Substitutions in a nanobody directed at Brucella glutaredoxin

The starting design is a 119-residue nanobody modelled against glutaredoxin from Brucella. Its CDR3 loop runs along a strand of the target, while CDR2 and nearby framework residues rest on a helix. All structures and outcomes described here are computed, and none was measured. Numbering is sequential along each chain.

Target sequence: MTHTSTPHILIYTTPTCPDCHALKRWLSEQGLSYEERDLSEPEIAEEAKARTGVRVAPITIVGSEIFYGTFVRQKPGLLKALGLNDGL

Starting design: EVQLVESGGGLVQPGGSLTLSCAASGSTSSIDNMAWYRQAPGKKRELVAGIYGDGSTYYMDSVKGRFTISRDNAKNSVYLQMNSLRAEDTAVYYCAAYVSYPDRIKAYWGQGTLVTVSS

The predicted pose of the binder on its target:
């Protein structure tokens, strides 16, 4: 690899969300950094709806792709979008 | 796939007005909602206004009453009317369009148009 390339990751989470904690733990385990926004704030919630059509945490944005639902639901798509696909 | 081209940026004095346009091409029937973002130097890109397929709209607080988003579905275009412009509105403005797929939502972006508000 002659050049390091890491896609920008933005997540919308809430403080009490178990799937948000699972998502963040998984990202950290992959060595991936991310920007986090608190969906419990009303303006952030409106931003998320306007940006994604979704208001329920967790929401994960990788480049131009937006994933939502439980962490288990998101993980297959995240592996592909992040180039981590070991899936068989 | 969707391509977006913004236009209408320029230099304007404080208190002035500009209209930004964004033309979509490609798979435009798949677009659900569209939005305008802006990014000032050294700042994060922020959502300015959005418009949904049903015509409902969203505005960030600092632009409410000054900016109006509108959509012409026949032309696959979205517009941002900017009135009472202030120096803090100076930024590159980006158009975004969102397409829903079963397992994800994909955002498409334009290249941006510069708006400078200065005496």

In CDR3, Ile105 and Ala107 form backbone hydrogen bonds with target Ile66 and Ser64, respectively, and Arg104 makes a salt bridge with target Glu65. Binder Tyr37, Leu47, Tyr52 and Tyr58 cover the target helix from Glu46 to Arg51. Framework Lys44 pairs with target Glu35, while framework Asp61 lies near the like charge of target Glu43.

Changing isoleucine 105 to tyrosine in CDR3 is predicted to be strongly deleterious. The isoleucine side chain sits against target Thr52, Ile66 and Tyr68, and with tyrosine the model cannot place the binder reliably. The larger, more polar ring may fit this mostly hydrophobic patch poorly.

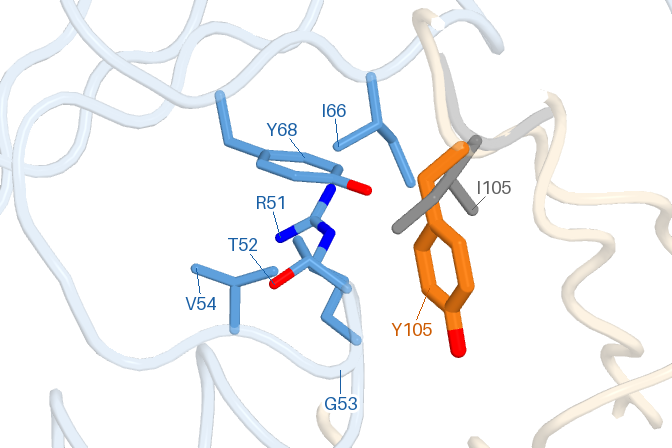
Isoleucine 105 to tyrosine near target Thr52, Ile66 and Tyr68, with the old side chain gray, the new one orange and target residues blue. The close-ups each come from a single predicted structure, whose polar contacts are dashed; the text goes by what most predictions agree on, which may be fewer bonds.

A design combining tyrosine 52 to lysine with isoleucine 105 to leucine comes out far behind the start in the prediction. Binder Tyr52, in CDR2, originally lies against target Lys49 and Ala50 and hydrogen-bonds to their backbone. The variant has no dependable bound arrangement, and the loss cannot be assigned to either substitution.

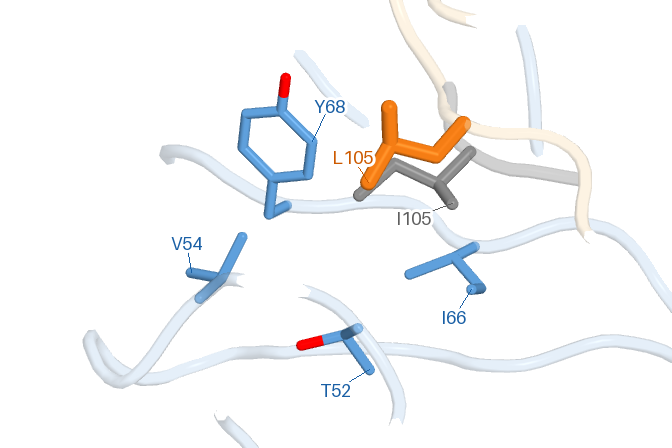
Isoleucine 105 to leucine beside target Thr52, Val54, Ile66 and Tyr68.

With proline 102 to threonine and isoleucine 105 to tyrosine, both in CDR3, predicted affinity decreases sharply. Binder Pro102 only grazes target Tyr68, and the variant's placement is uncertain. Tyrosine at 105 is already costly alone, so it could account for the result.

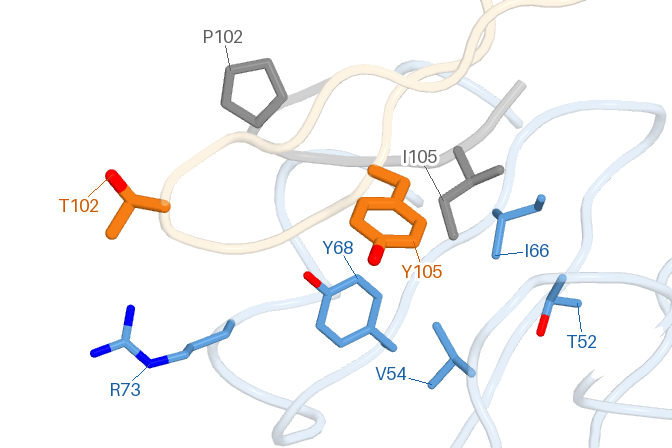
Proline 102 to threonine and isoleucine 105 to tyrosine, with target Ile66, Tyr68 and Arg73.

Substituting tyrosine 58 to arginine and tyrosine 101 to phenylalanine makes the nanobody less likely to bind, by the model. In the start, CDR2 Tyr58 rests on target Glu46 and Ala50, while CDR3 Tyr101 hardly reaches target Tyr68. Arginine could in principle pair with the helix's glutamates, but no reliable complex emerges to support this.

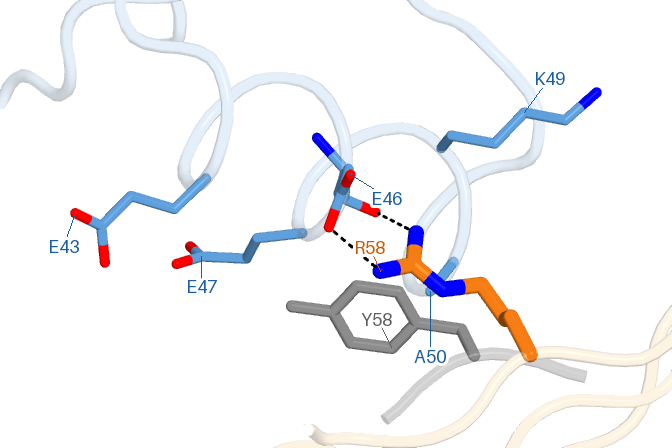
Tyrosine 58 to arginine near target Glu43, Glu46, Glu47 and Ala50.

The CDR3 substitution of tyrosine 98 to glutamine comes out behind in the prediction. It removes a ring that contacts target Arg51 and Ile66, and leaves the binding mode unresolved. A polar amide may be a poor replacement for that nonpolar surface.

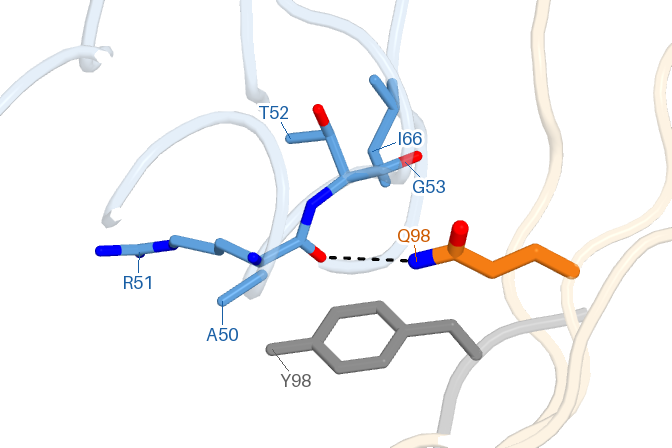
Tyrosine 98 to glutamine among target Arg51, Thr52 and Ile66.

Changing tyrosine 58 to lysine gives a design predicted to bind much more weakly, so the start remains the best design so far. Without the ring on target Glu46 and Ala50, the model finds no convincing placement. Broad packing appears to suit this site better than a flexible positive charge, despite the acidic surroundings.

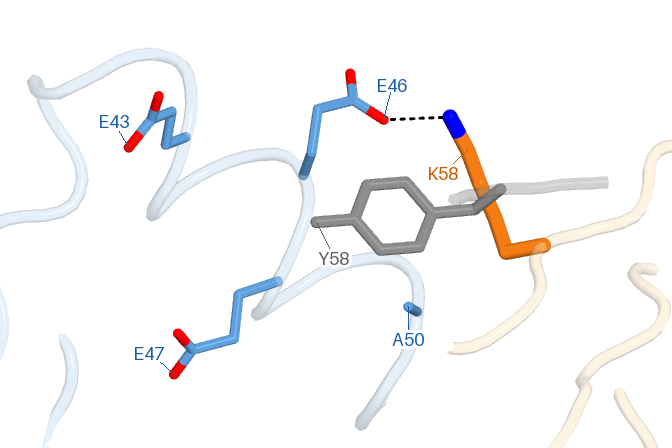
Tyrosine 58 to lysine beside target Glu43, Glu46, Glu47 and Ala50.

When tyrosine 98 to leucine is paired with lysine 106 to arginine in CDR3, predicted affinity increases greatly, and both are carried forward. Binder Leu98 settles against target Thr52, whereas the tyrosine met Arg51 and Ile66. Binder Arg106 exchanges the lysine's contact with target Ser64 for packing and a salt bridge with Glu65. Elsewhere, binder Asn33 gains a hydrogen bond to the target Lys49 backbone, binder Trp109 gains one to target Ser64, and binder Tyr58 reaches target Glu47. A compact hydrophobic residue and a new charge pair may seat the loop better, although their separate contributions are unknown.

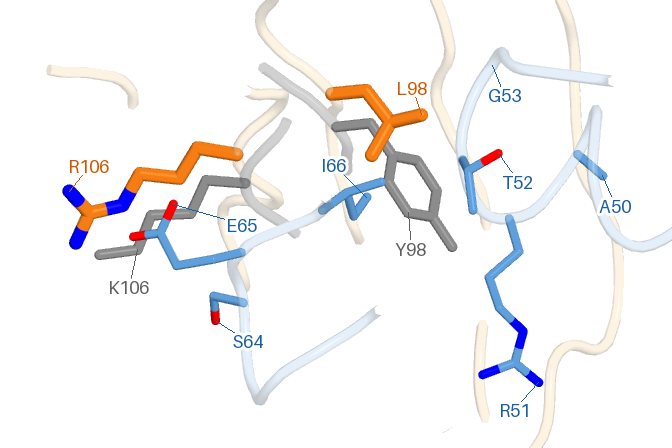
Tyrosine 98 to leucine and lysine 106 to arginine, with target Arg51, Thr52, Ser64 and Glu65.

On this background, tyrosine 101 to leucine is predicted to be beneficial and is kept. Either side chain at this CDR3 position only brushes target Tyr68. Binder Ala107 gains packing against target Ser64, while binder Tyr37 loses its contact with target Arg51. These shifts do not clearly explain the gain.

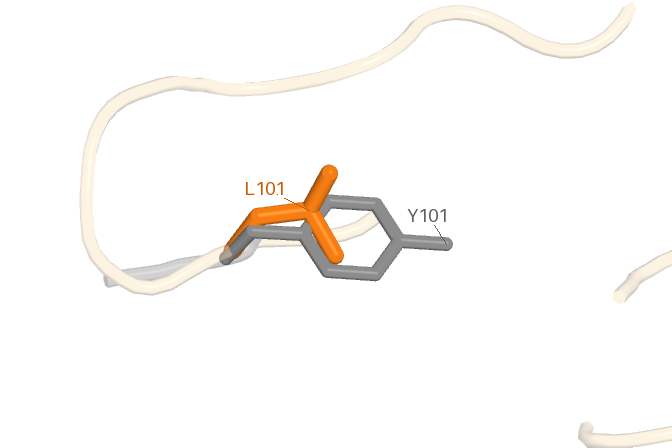
Tyrosine 101 to leucine, with no target residue close enough to be drawn.

Tyrosine 52 to phenylalanine together with isoleucine 105 to tyrosine falls far behind the best design so far in the prediction. Binder Phe52 still covers target Lys49 and Ala50 but, lacking a hydroxyl, loses the hydrogen bond to the Ala50 backbone. Binder Tyr105 retains the isoleucine's contacts and adds target Val54. The earlier results make Tyr105 the likelier cause, suggesting that touching more of the target need not mean fitting it better.

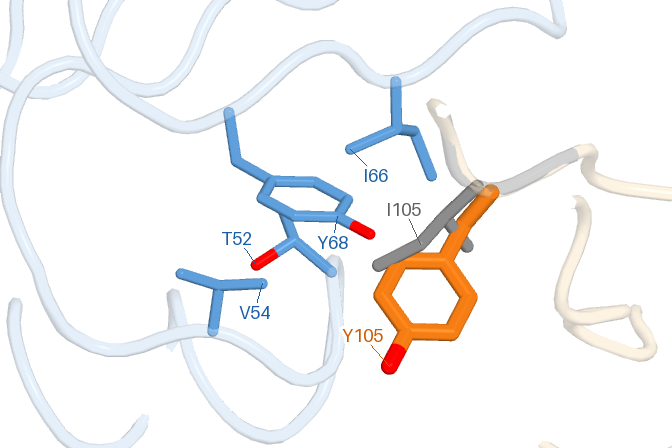
Isoleucine 105 to tyrosine against target Thr52, Val54, Ile66 and Tyr68.

Predicted affinity decreases with tyrosine 58 to histidine. The smaller ring stays on target Ala50 but no longer reaches Glu46, and binder Leu47 loses its own contact with target Ala50. Reduced coverage of the helix is a plausible cause.

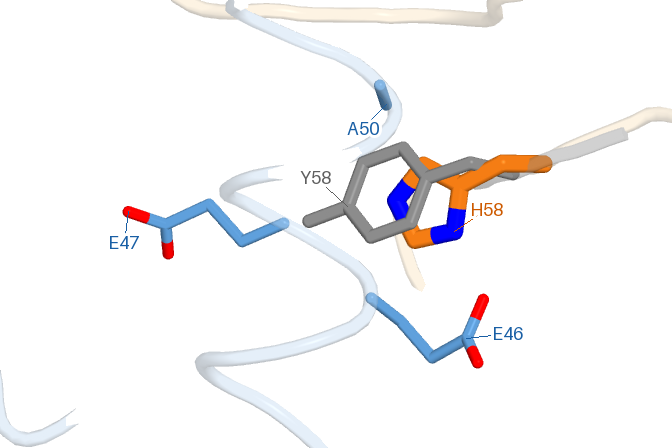
Tyrosine 58 to histidine near target Glu46, Glu47 and Ala50.

A design with tyrosine 58 to asparagine and leucine 101 back to tyrosine is much less likely to bind, by the model. Neither new residue keeps a stable contact with the target. Binder Tyr52 loses its hold on target Ala50, and binder Ala107 its packing on target Ser64, although binder Leu98 and Arg106 pick up target Arg51 and Ser64, respectively. Both substitutions may contribute, since one removes a ring from the helix and the other undoes a favorable change.

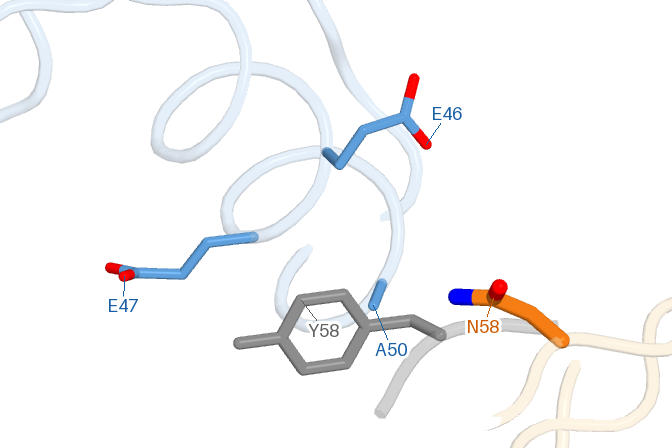
Tyrosine 58 to asparagine near target Glu46, Glu47 and Ala50.

Isoleucine 105 to proline is predicted to be highly deleterious. The isoleucine packs against target Ile66 and Tyr68 and pairs with the Ile66 backbone, whereas the variant cannot be positioned with confidence. Proline has no amide hydrogen and constrains the chain, which probably disrupts this strand pairing.

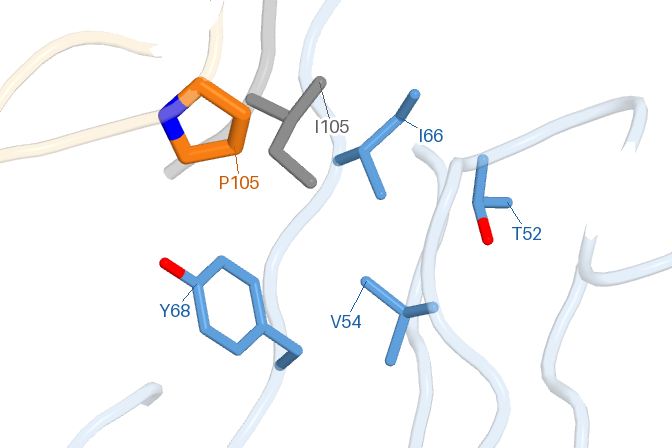
Isoleucine 105 to proline, laid onto the earlier design's pose, with target Thr52, Val54, Ile66 and Tyr68.

With isoleucine 105 to leucine and arginine 106 to histidine, the nanobody is expected to bind more weakly. Binder Leu105 keeps the isoleucine's contacts, while His106 still touches target Glu65 but replaces the salt bridge with a hydrogen bond. New contacts from binder Tyr52 to the target Lys49 backbone and from binder Arg104 to target Glu65 do not compensate. The lost charge pair may be responsible, though leucine's different branching could also matter.

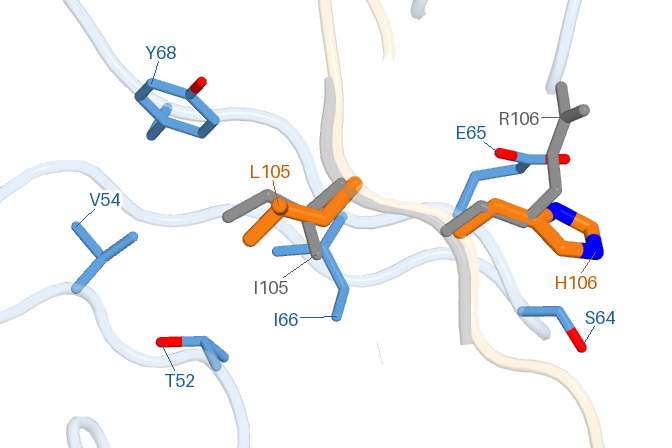
Isoleucine 105 to leucine and arginine 106 to histidine along target Ser64, Glu65, Ile66 and Tyr68.

Aspartate 32 to glycine in CDR1, combined with serine 100 to proline in CDR3, comes out ahead in the prediction and becomes the best design so far. Neither position engages the target steadily before or after, so contacts do not explain the result. Altered loop shape or the removal of a negative charge might contribute.

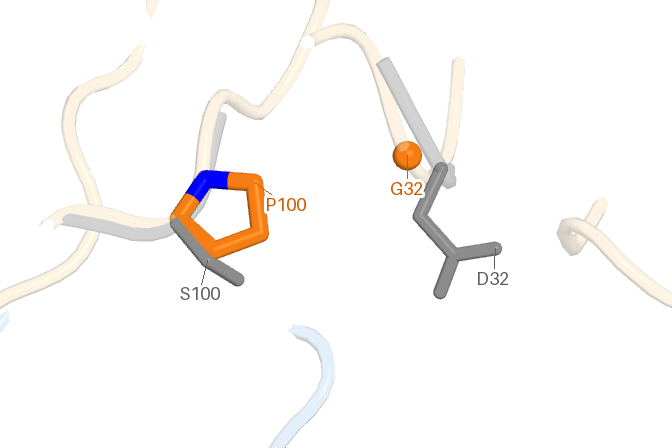
Aspartate 32 to glycine and serine 100 to proline, with no target residue near enough to be drawn.

Predicted affinity drops steeply with leucine 98 to isoleucine and arginine 106 to proline. The replaced residues supply packing on target Thr52 and a salt bridge to target Glu65, and the variant has no trustworthy pose. Proline removes the charge and may distort the segment that pairs with the target, but its effect is not separated from that of binder Ile98.

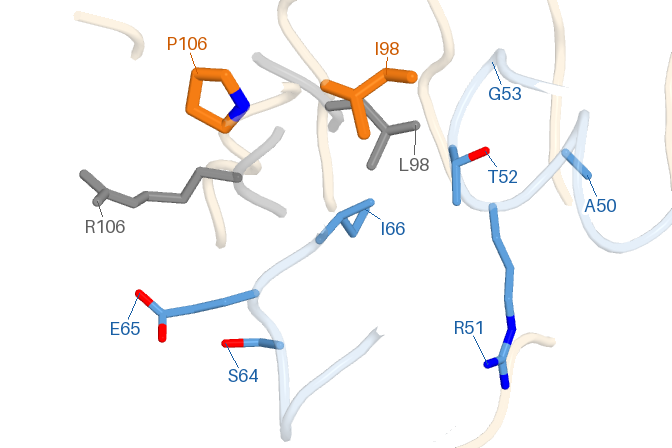
Leucine 98 to isoleucine and arginine 106 to proline, with target Thr52, Ser64 and Glu65.

Changing tyrosine 52 to glycine yields a design predicted to bind more tightly, and the substitution is retained. The ring's packing on target Lys49 and Ala50 disappears, along with its hydrogen bond to Ala50 and the contact between binder Leu47 and that same residue. Binder Asn33, however, gains a hydrogen bond to the target Lys49 backbone. Removing the bulky ring may let the neighboring CDR1 approach the helix more comfortably.

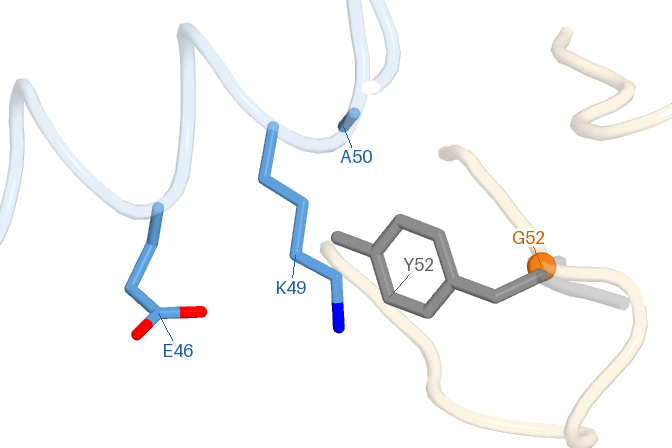
Tyrosine 52 to glycine beside target Glu46, Lys49 and Ala50.

Asparagine 33 to tryptophan in CDR1 is predicted to be neutral and is not carried forward. The hydrogen bond to the target Lys49 backbone gives way to packing against target Lys49 and Ala50, apparently an even exchange.

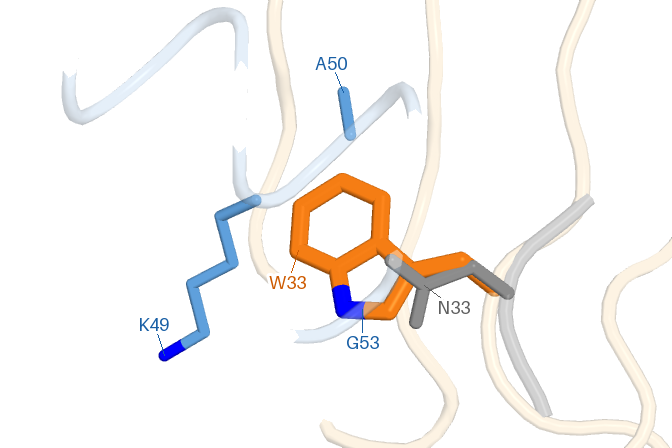
Asparagine 33 to tryptophan near target Lys49, Ala50 and Gly53.

Arginine 104 to tyrosine in CDR3 leaves predicted affinity about the same, so the arginine stays. Tyrosine keeps the contact with target Phe67 and lies against Glu65 in place of the salt bridge, while binder Arg106 gains a contact with target Ser64. The charge at 104 may be dispensable because binder Arg106 also pairs with target Glu65.

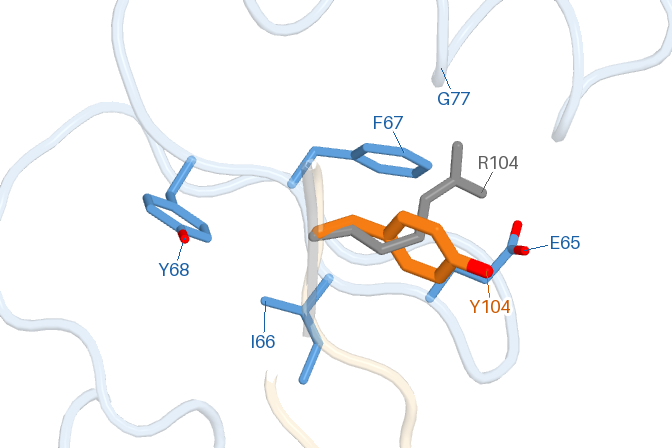
Arginine 104 to tyrosine beside target Glu65, Phe67 and Tyr68.

The best design overall carries aspartate 32 to glycine, tyrosine 52 to glycine, tyrosine 98 to leucine, serine 100 to proline, tyrosine 101 to leucine and lysine 106 to arginine. It comes out far ahead of the start in the prediction, and its interface is modelled with confidence.

Final design: EVQLVESGGGLVQPGGSLTLSCAASGSTSSIGNMAWYRQAPGKKRELVAGIGGDGSTYYMDSVKGRFTISRDNAKNSVYLQMNSLRAEDTAVYYCAALVPLPDRIRAYWGQGTLVTVSS

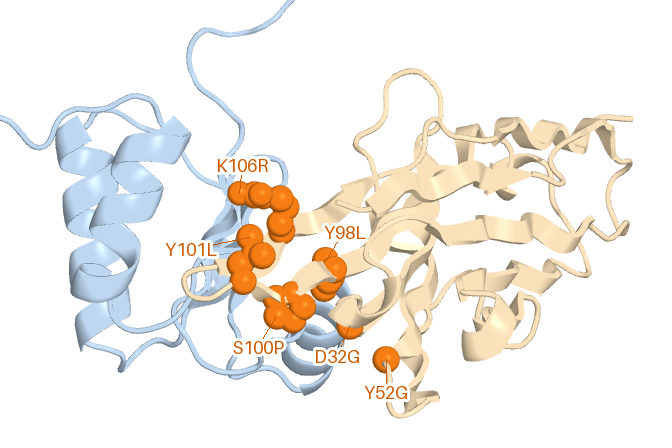
The whole final complex, with the target pale blue, the binder pale orange and side chains that differ from the start as orange spheres.

Against this target, the predictions favor a CDR3 whose backbone pairs with target Ile66 and Ser64 through binder positions 105 and 107. Isoleucine is the preferred side chain at 105, where it meets target Ile66 and Tyr68. Binder Leu98 and Arg106 are favored as a pair, providing compact hydrophobic packing on target Thr52 and a positive charge for target Glu65. Binder position 104 accepts arginine or tyrosine against target Phe67.

Along the target helix, the predictions favor a broad tyrosine ring at binder position 58, glycine over tyrosine at 52, and either hydrogen-bonding asparagine or bulky tryptophan at 33. They also favor binder Leu101 and the combination of Gly32 and Pro100, for reasons the contacts leave open. They argue against tyrosine or proline at 105, glutamine at 98, and smaller or positively charged residues at 58. Designs that give up Arg106 also fall behind, although each carries a second substitution.